# Mutational analysis of a minibinder against glutathione S-transferase P

The target was human glutathione S-transferase P.

Target sequence: PPYTVVYFPVRGRCAALRMLLADQGQSWKEEVVTVETWQEGSLKASCLYGQLPKFQDGDLTLYQSNTILRHLGRTLGLYGKDQQEAALVDMVNDGVEDLRCKYISLIYTNYEAGKDDYVKALPGQLKPFETLLSQNQGGKTFIVGDQISFADYNLLDLLLIHEVLAPGCLDAFPLLSAYVGRLSARPKLKAFLASPEYVNLPINGNGKQ

Starting binder sequence: SKLQPKIYDFFYNQFRENAKTEEERKFYEEALEILKEAGVDEDDYFSDSDAIFLSLLLSRGDEESLEMLREFLKR

The predicted pose of the binder on its target:
Amino acid sequence: PPYTVVYFPVRGRCAALRMLLADQGQSWKEEVVTVETWQEGSLKASCLYGQLPKFQDGDLTLYQSNTILRHLGRTLGLYGKDQQEAALVDMVNDGVEDLRCKYISLIYTNYEAGKDDYVKALPGQLKPFETLLSQNQGGKTFIVGDQISFADYNLLDLLLIHEVLAPGCLDAFPLLSAYVGRLSARPKLKAFLASPEYVNLPINGNGKQ
Amino acid sequence: SKLQPKIYDFFYNQFRENAKTEEERKFYEEALEILKEAGVDEDDYFSDSDAIFLSLLLSRGDEESLEMLREFLKR
């Protein structure tokens, strides 16, 4: 297969791109990076920004999870129907990334002390996505337009990990609730979400969720 | 530009949340001394890749993990 994902044994920043690949019927190889391999240092030194994930598409090597998502969006037709929709897909994905950064900061630097305040602020952080759904065909399709984009996979993962962090956090957001259910029910994605290769990986590296 | 957590905030959080026994406290105190010896600045940031790696490493809680931390910080 032409795709290889190089990452730690967690869902992390690869959850969305794995869901994308699975739902799009693509095969890929997983190269699992252990603490020993990363500590040894040669892999880290070879990474453009000293970070994982690393992604290979044949001879093309990419870094940055959002670059990988956008690459797959361009090559698999998951980037909206035209330039205006592509701009909106980018806008949504940047919003997903903003909240993901806050989530990562909570998980790794302030989990026990910060969780209650994070969860209290969460409805305000989720509301823009509910609003976008309400403005797009009554929320019955995708986050942008009438075809799935890479931003849908990233948003889906964001919503799934927040339902774990804060059970019931989508109860006040009927369109997001329906959206998660609808996307998760897509046959190939449903199979992937039930698979050992997804289920057996932790969301994060420190056991917090 | 994306926000990255500060490396000392990460270690203080790990210490606060995970050092419950005297042995564990000593482990995290040694890890913090390794950061200071390596010259890591209180305001230095690290990637979430490093956060994942360090989380997996520190969960081992042994002397080998401290040696690996020391080597990691040398790059």

All structures and binding effects described here were inferred by computation, and none was measured.

## Step 1: D9S+S47Y+L57W

D9S+S47Y+L57W had a strongly negative predicted effect, and the starting design remained the template. Originally, the binder's D9 in helix 1 lay against target T109, its loop residue S47 against target Q51, and its L57 in helix 3 just reached target V35. The mutant could not be placed reliably on the target, so no single mutation could be blamed.

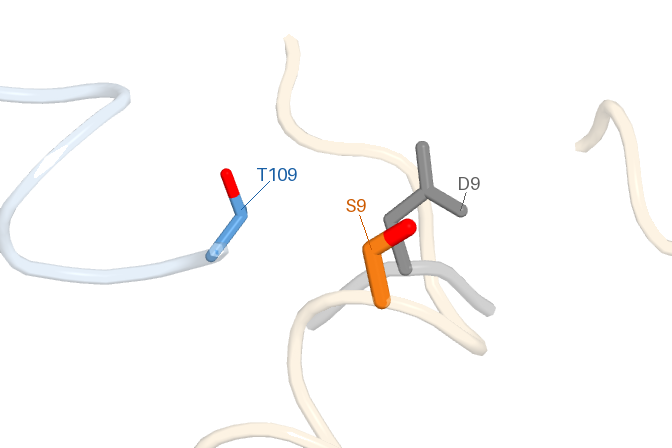
D9S beside target T109, with the old side chain gray, the new one orange and target residues blue. Only one of the repeated predictions is pictured each time, with dashes for its possible hydrogen bonds; some don't hold up in repeat predictions, and the text doesn't count them.

## Step 2: L56M

With L56M, the modelled interface improved. Leucine at this helix 3 position had rested on target V35 alone, whereas methionine also reached target F8 and P9. Its longer, flexible side chain probably fitted this nonpolar patch more fully. The mutant became the template.

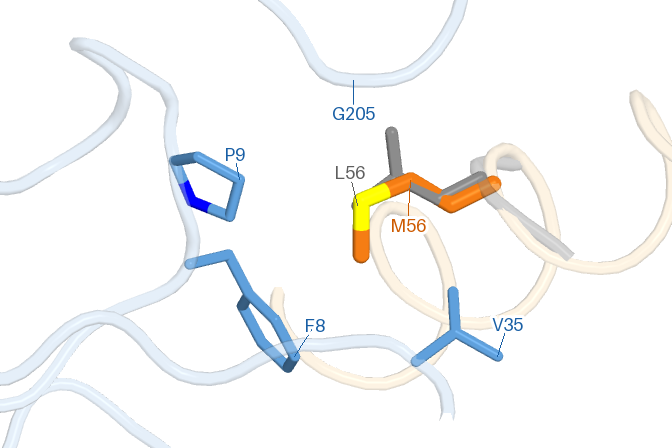
L56M among target F8, P9, V35 and G205.

## Step 3: E17N

E17N left computed binding about level and was not kept. In helix 1, glutamate had hydrogen-bonded to the backbone of target Y111 and E112 and formed a salt bridge with target K208. Asparagine lost the charge pair but still bonded to E112. New contacts from binder L3 to target C101 and S105 may have offset the losses.

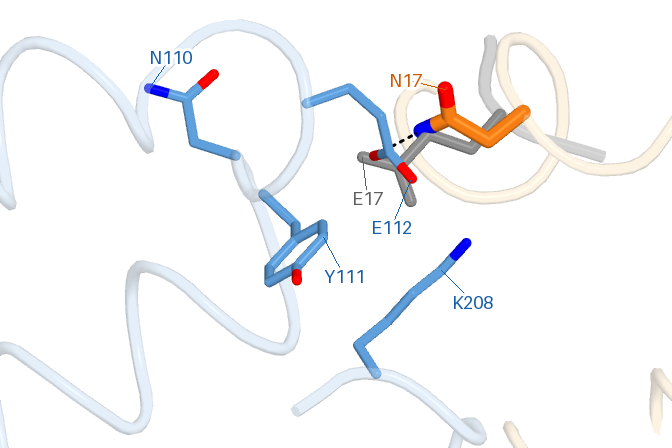
E17N near target Y111, E112 and K208.

## Step 4: M56W

Computed binding went down with M56W. Tryptophan retained the contact with target V35 but gave up those with target F8 and P9. The rigid ring apparently could not follow the surface as methionine had, despite its greater size. The template kept M56.

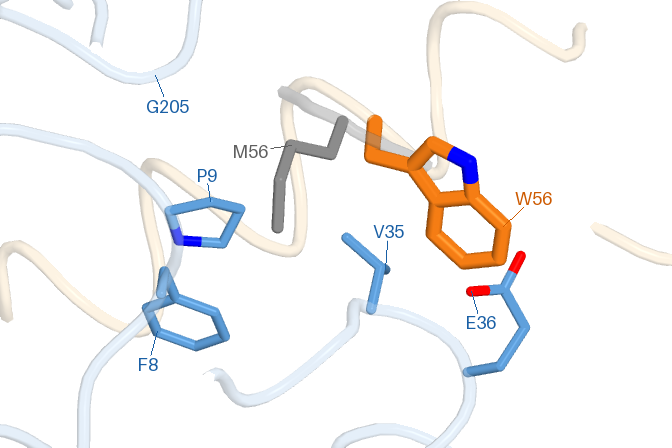
M56W with target F8, P9 and V35.

## Step 5: D9H+F10Y+D48F+E71D

The modelled interface deteriorated under D9H+F10Y+D48F+E71D, and the set was discarded. In helix 3, F48 lay against target I104 and Y108 but lacked aspartate's salt bridge to target R13. Binder Y10 only grazed Y108, where phenylalanine had sat firmly. Binder H9 added a hydrogen bond to the target T109 backbone, while position 71 stayed peripheral. The lost charge pair was a plausible cause, although this step did not isolate it.

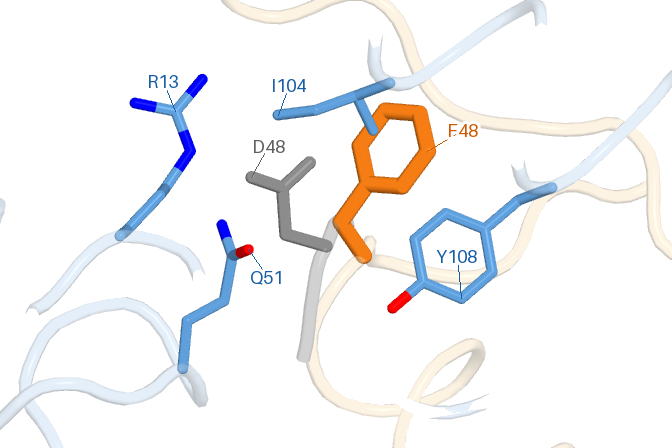
D48F among target R13, Q51, I104 and Y108.

## Step 6: R75N

The predicted effect of R75N was neutral, leaving the template unchanged. The binder's terminal arginine had hydrogen-bonded to the backbone of target Q39 and E40, whereas asparagine scarcely reached Q39. Bonds from a presumably mobile chain end seemed to contribute little.

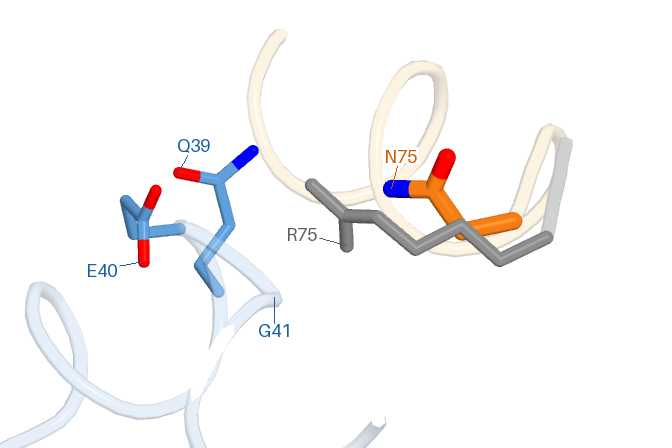
R75N near target Q39, E40 and G41.

## Step 7: S55W

S55W sent computed binding sharply down and was rejected. The small helix 3 serine had sat against target N206. Tryptophan spread along target G205, N206 and G207 and bonded to the N206 backbone, but binder F10 lost contact with target Y108, and binder D48 with target I104. The bulky ring may have gained its local contacts by disturbing the fit elsewhere.

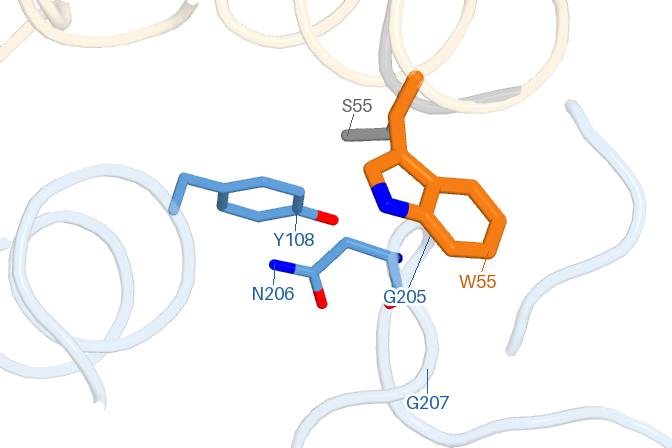
S55W with target Y108, G205, N206 and G207.

## Step 8: D9Y

D9Y made no appreciable difference to computed binding, and the template retained aspartate. Both side chains leaned on target T109, which suggested that this contact required neither a negative charge nor a small residue.

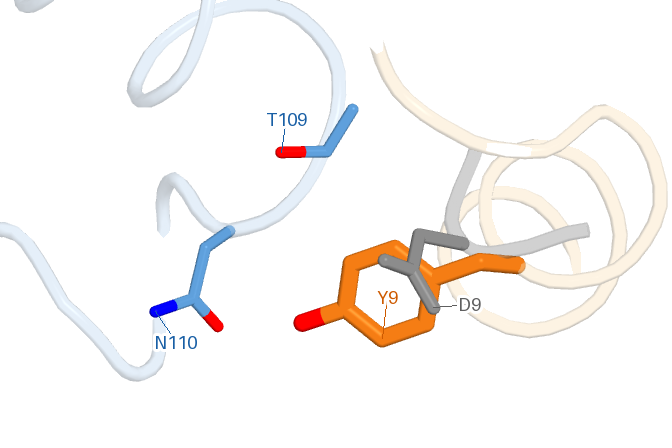
D9Y beside target T109 and N110.

## Step 9: D48E

D48E had a positive predicted effect and entered the template. Glutamate preserved the salt bridge to target R13 and the contact with target I104, while its backbone gained a hydrogen bond to target Q51. Nearby, binder D50 bonded to target W38, and binder I52 exchanged target V10 for Y108. The extra methylene probably let helix 3 settle while maintaining the charge pair.

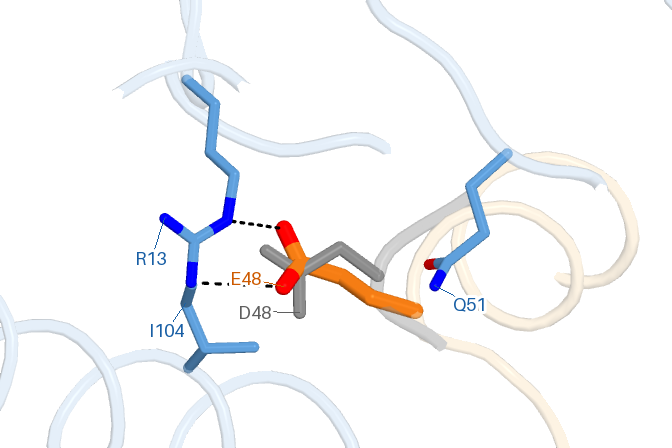
D48E with target R13, Q51 and I104.

## Step 10: N13S+Q14I+M56S

With N13S+Q14I+M56S, computed binding went down, so the template stood. Serine at 56 gave up methionine's packing against target F8, P9, V35 and G205. In helix 1, S13 stayed on target T109 and bonded to the target Y108 backbone, while I14 lost a marginal contact with target N206. The vacated nonpolar patch was the likeliest explanation, given the single mutations at 56.

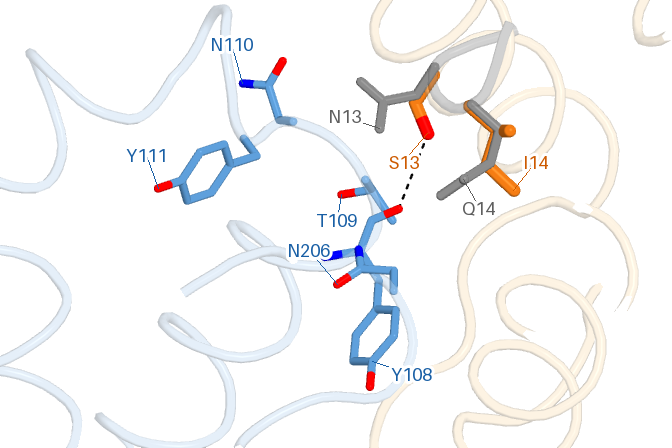
N13S and Q14I near target Y108, T109 and N206.

## Step 11: E48F

E48F caused the modelled interface to deteriorate and was dropped. Phenylalanine still touched target R13 and I104 and added target Y108, but it could not form the salt bridge. Binder A51 and I52 also lost contact with Y108. As in step 5, an acid seemed better suited than a ring to the site beside the target's arginine.

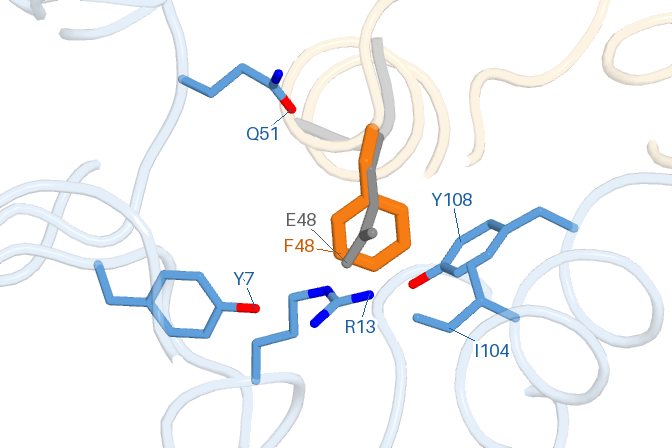
E48F among target R13, Q51, I104 and Y108.

## Step 12: E17N

On the current template, E17N had a negative predicted effect and was not adopted. Glutamate had bonded to the backbone of target Y111 and E112, which the shorter asparagine now only brushed. Unlike in step 3, no replacement hydrogen bond formed, which may explain why the same mutation fared differently in a new background.

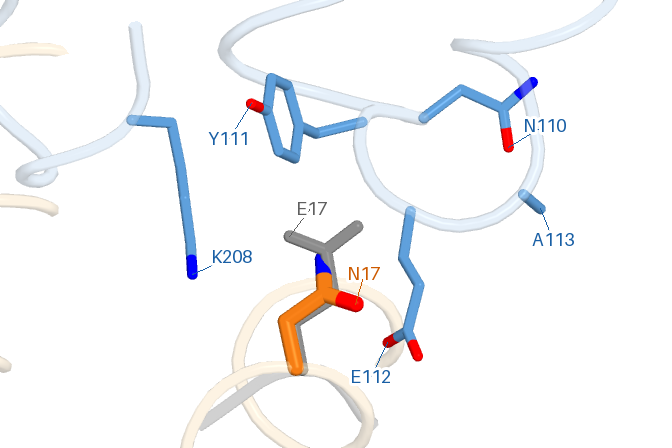
E17N beside target Y111, E112 and K208.

## Step 13: E17S+F46V+S49T+M68R

The modelled interface improved slightly with E17S+F46V+S49T+M68R, and the whole set was carried forward. In helix 3, T49 kept serine's contacts with target F8 and Q51 and its bond to the target L52 backbone. It also nestled against target W38 and L52, plausibly through its added methyl group.

In helix 4, R68 traded contacts with target V35 and E36 for a hydrogen bond to target Q39. Binder S17 lost glutamate's bonds to the target backbone, and loop position 46 remained off the interface. The individual contributions could not be separated.

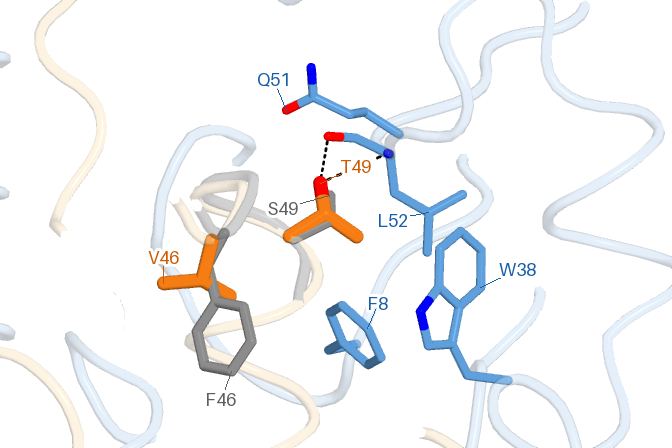
S49T and F46V, shown with target F8, W38, Q51 and L52.

## Step 14: D62N

Computed binding was essentially unchanged by D62N, which was not retained. Neither residue at this binder loop position engaged the target consistently, and the contacts exchanged elsewhere had no evident net effect.

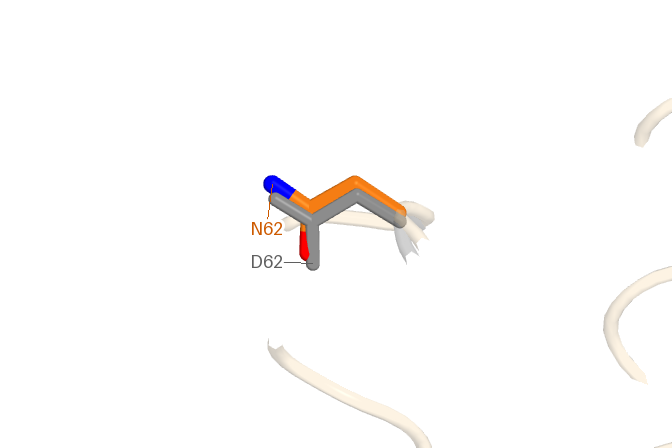
D62N, with no target residue near enough to be drawn.

## Step 15: F10L

Computed binding went up with F10L, giving a new template. Both residues lay against target Y108, so the local contact did not explain the gain. The smaller side chain may have let the binder's N terminus settle, since the backbone of its S1 now bonded to target Q51 and Q64, and its L3 met target I104.

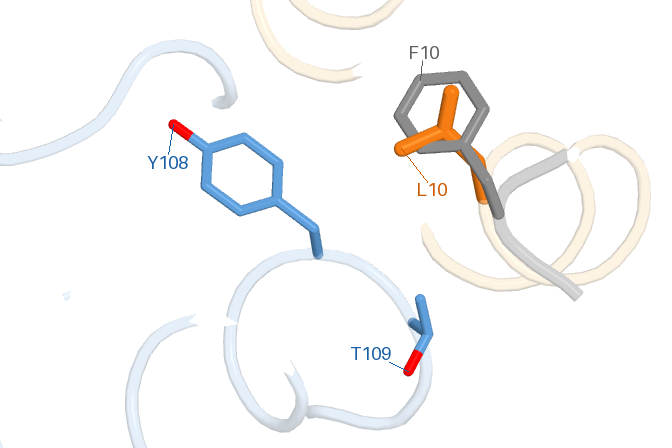
F10L beside target Y108 and T109.

## Step 16: Q14F+D50E+F53H+R60V

Under Q14F+D50E+F53H+R60V, the modelled interface deteriorated severely, and the template was kept. R60V removed a salt bridge to target E36 and a contact with target V35. Binder H53 bonded to target Q39 but placed a more polar ring against target F8, V35 and W38. Binder E50 preserved the bonds to target W38 and K44, and binder F14 rested on target N206. The changes at 53 and 60 seemed the likeliest causes, though neither was tested alone.

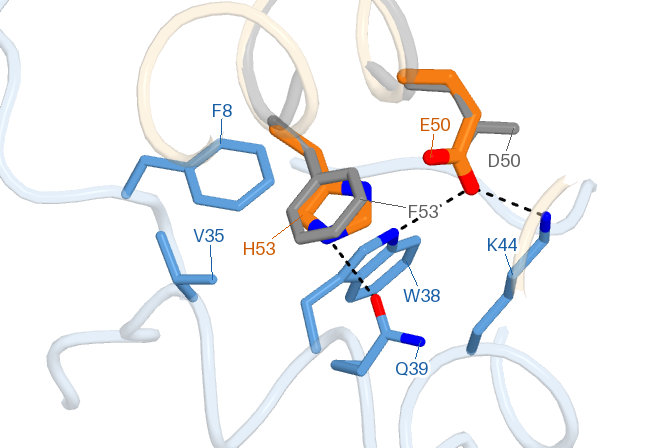
F53H and D50E among target F8, V35, W38, Q39 and K44.

## Step 17: L10M+S47Q+F53Y+M56Y

The predicted effect of L10M+S47Q+F53Y+M56Y was strongly negative, and none of the mutations was kept. The binder moved on the target, and its position 10 slid from target Y108 to T109. Binder Q47, Y53 and Y56 hydrogen-bonded to target Q51, Q39 and E36, respectively, but both tyrosines were out of contact with target F8. The new polar bonds apparently could not replace the lost nonpolar packing.

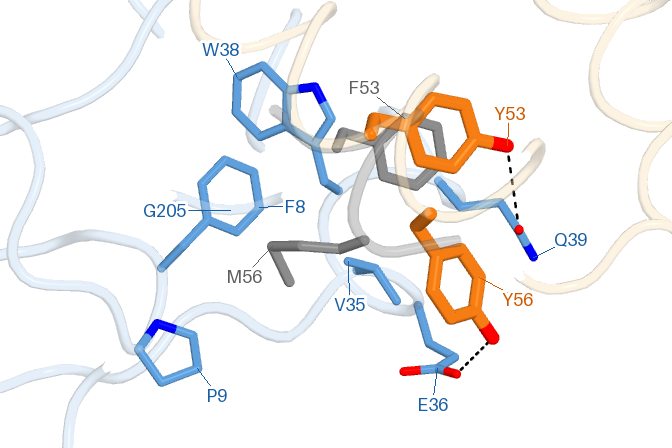
F53Y and M56Y with target F8, V35, E36, W38 and Q39.

## Step 18: N18H+Y45Q+S59M

Computed binding went up slightly with N18H+Y45Q+S59M, and the set joined the template. In helix 3, M59 lay along target N206 and G207, in a loop that serine had hardly reached. Binder position 18, previously just grazing target K208, now bonded to the N206 backbone, as did binder Q14. Position 45 made no lasting contact before or after. Closer engagement of this target loop probably accounted for the small joint gain.

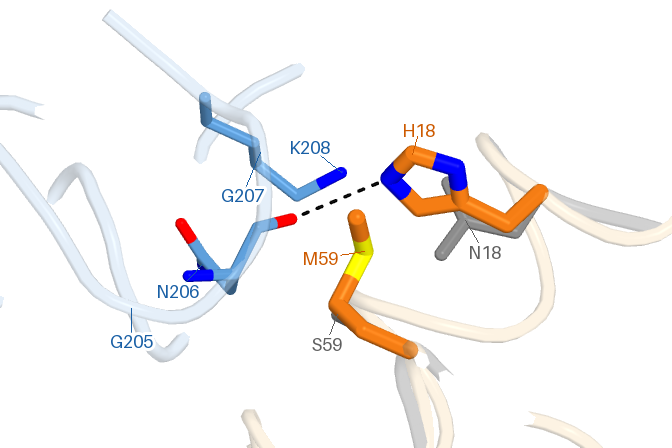
S59M and N18H near target G205, N206, G207 and K208.

## The resulting design and the target's preferences

The design from step 18 was the best overall, with a modelled interface greatly improved over the start. It carried F10L+E17S+N18H+Y45Q+F46V+D48E+S49T+L56M+S59M+M68R.

Final binder sequence: SKLQPKIYDLFYNQFRSHAKTEEERKFYEEALEILKEAGVDEDDQVSETDAIFLSMLLMRGDEESLERLREFLKR

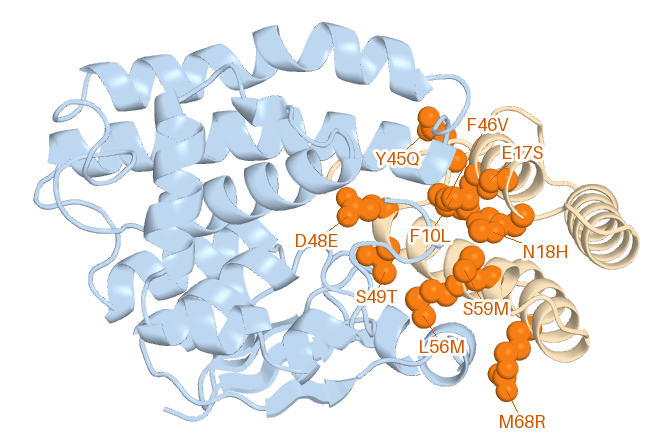
The final complex, with the target pale blue, the binder pale orange and side chains that differ from the start as orange spheres.

Binder helix 3 carried the core of the interface, supported by helix 1. The clearest predictions, from single mutations, favored flexible, nonpolar methionine at 56 against target F8, P9 and V35, glutamate at 48 opposite target R13, and leucine at 10 against target Y108.

More tentatively, they favored phenylalanine at 53 and threonine at 49 beside target F8 and W38, arginine at 60 opposite target E36, and histidine at 18 with methionine at 59 along the target N206 loop. In the final model, binder D50 also paired with target K44, and binder N13 bonded to the target backbone around Y108. The single mutations at 9, 62 and 75 mattered little.

The predictions disfavored tryptophan at 55 or 56, phenylalanine in place of the acid at 48, and combinations that put more polar side chains at 53 or 56. Overall, they favored a binder that covered the target's nonpolar patch closely, stayed small at 55 and preserved the flanking salt bridges.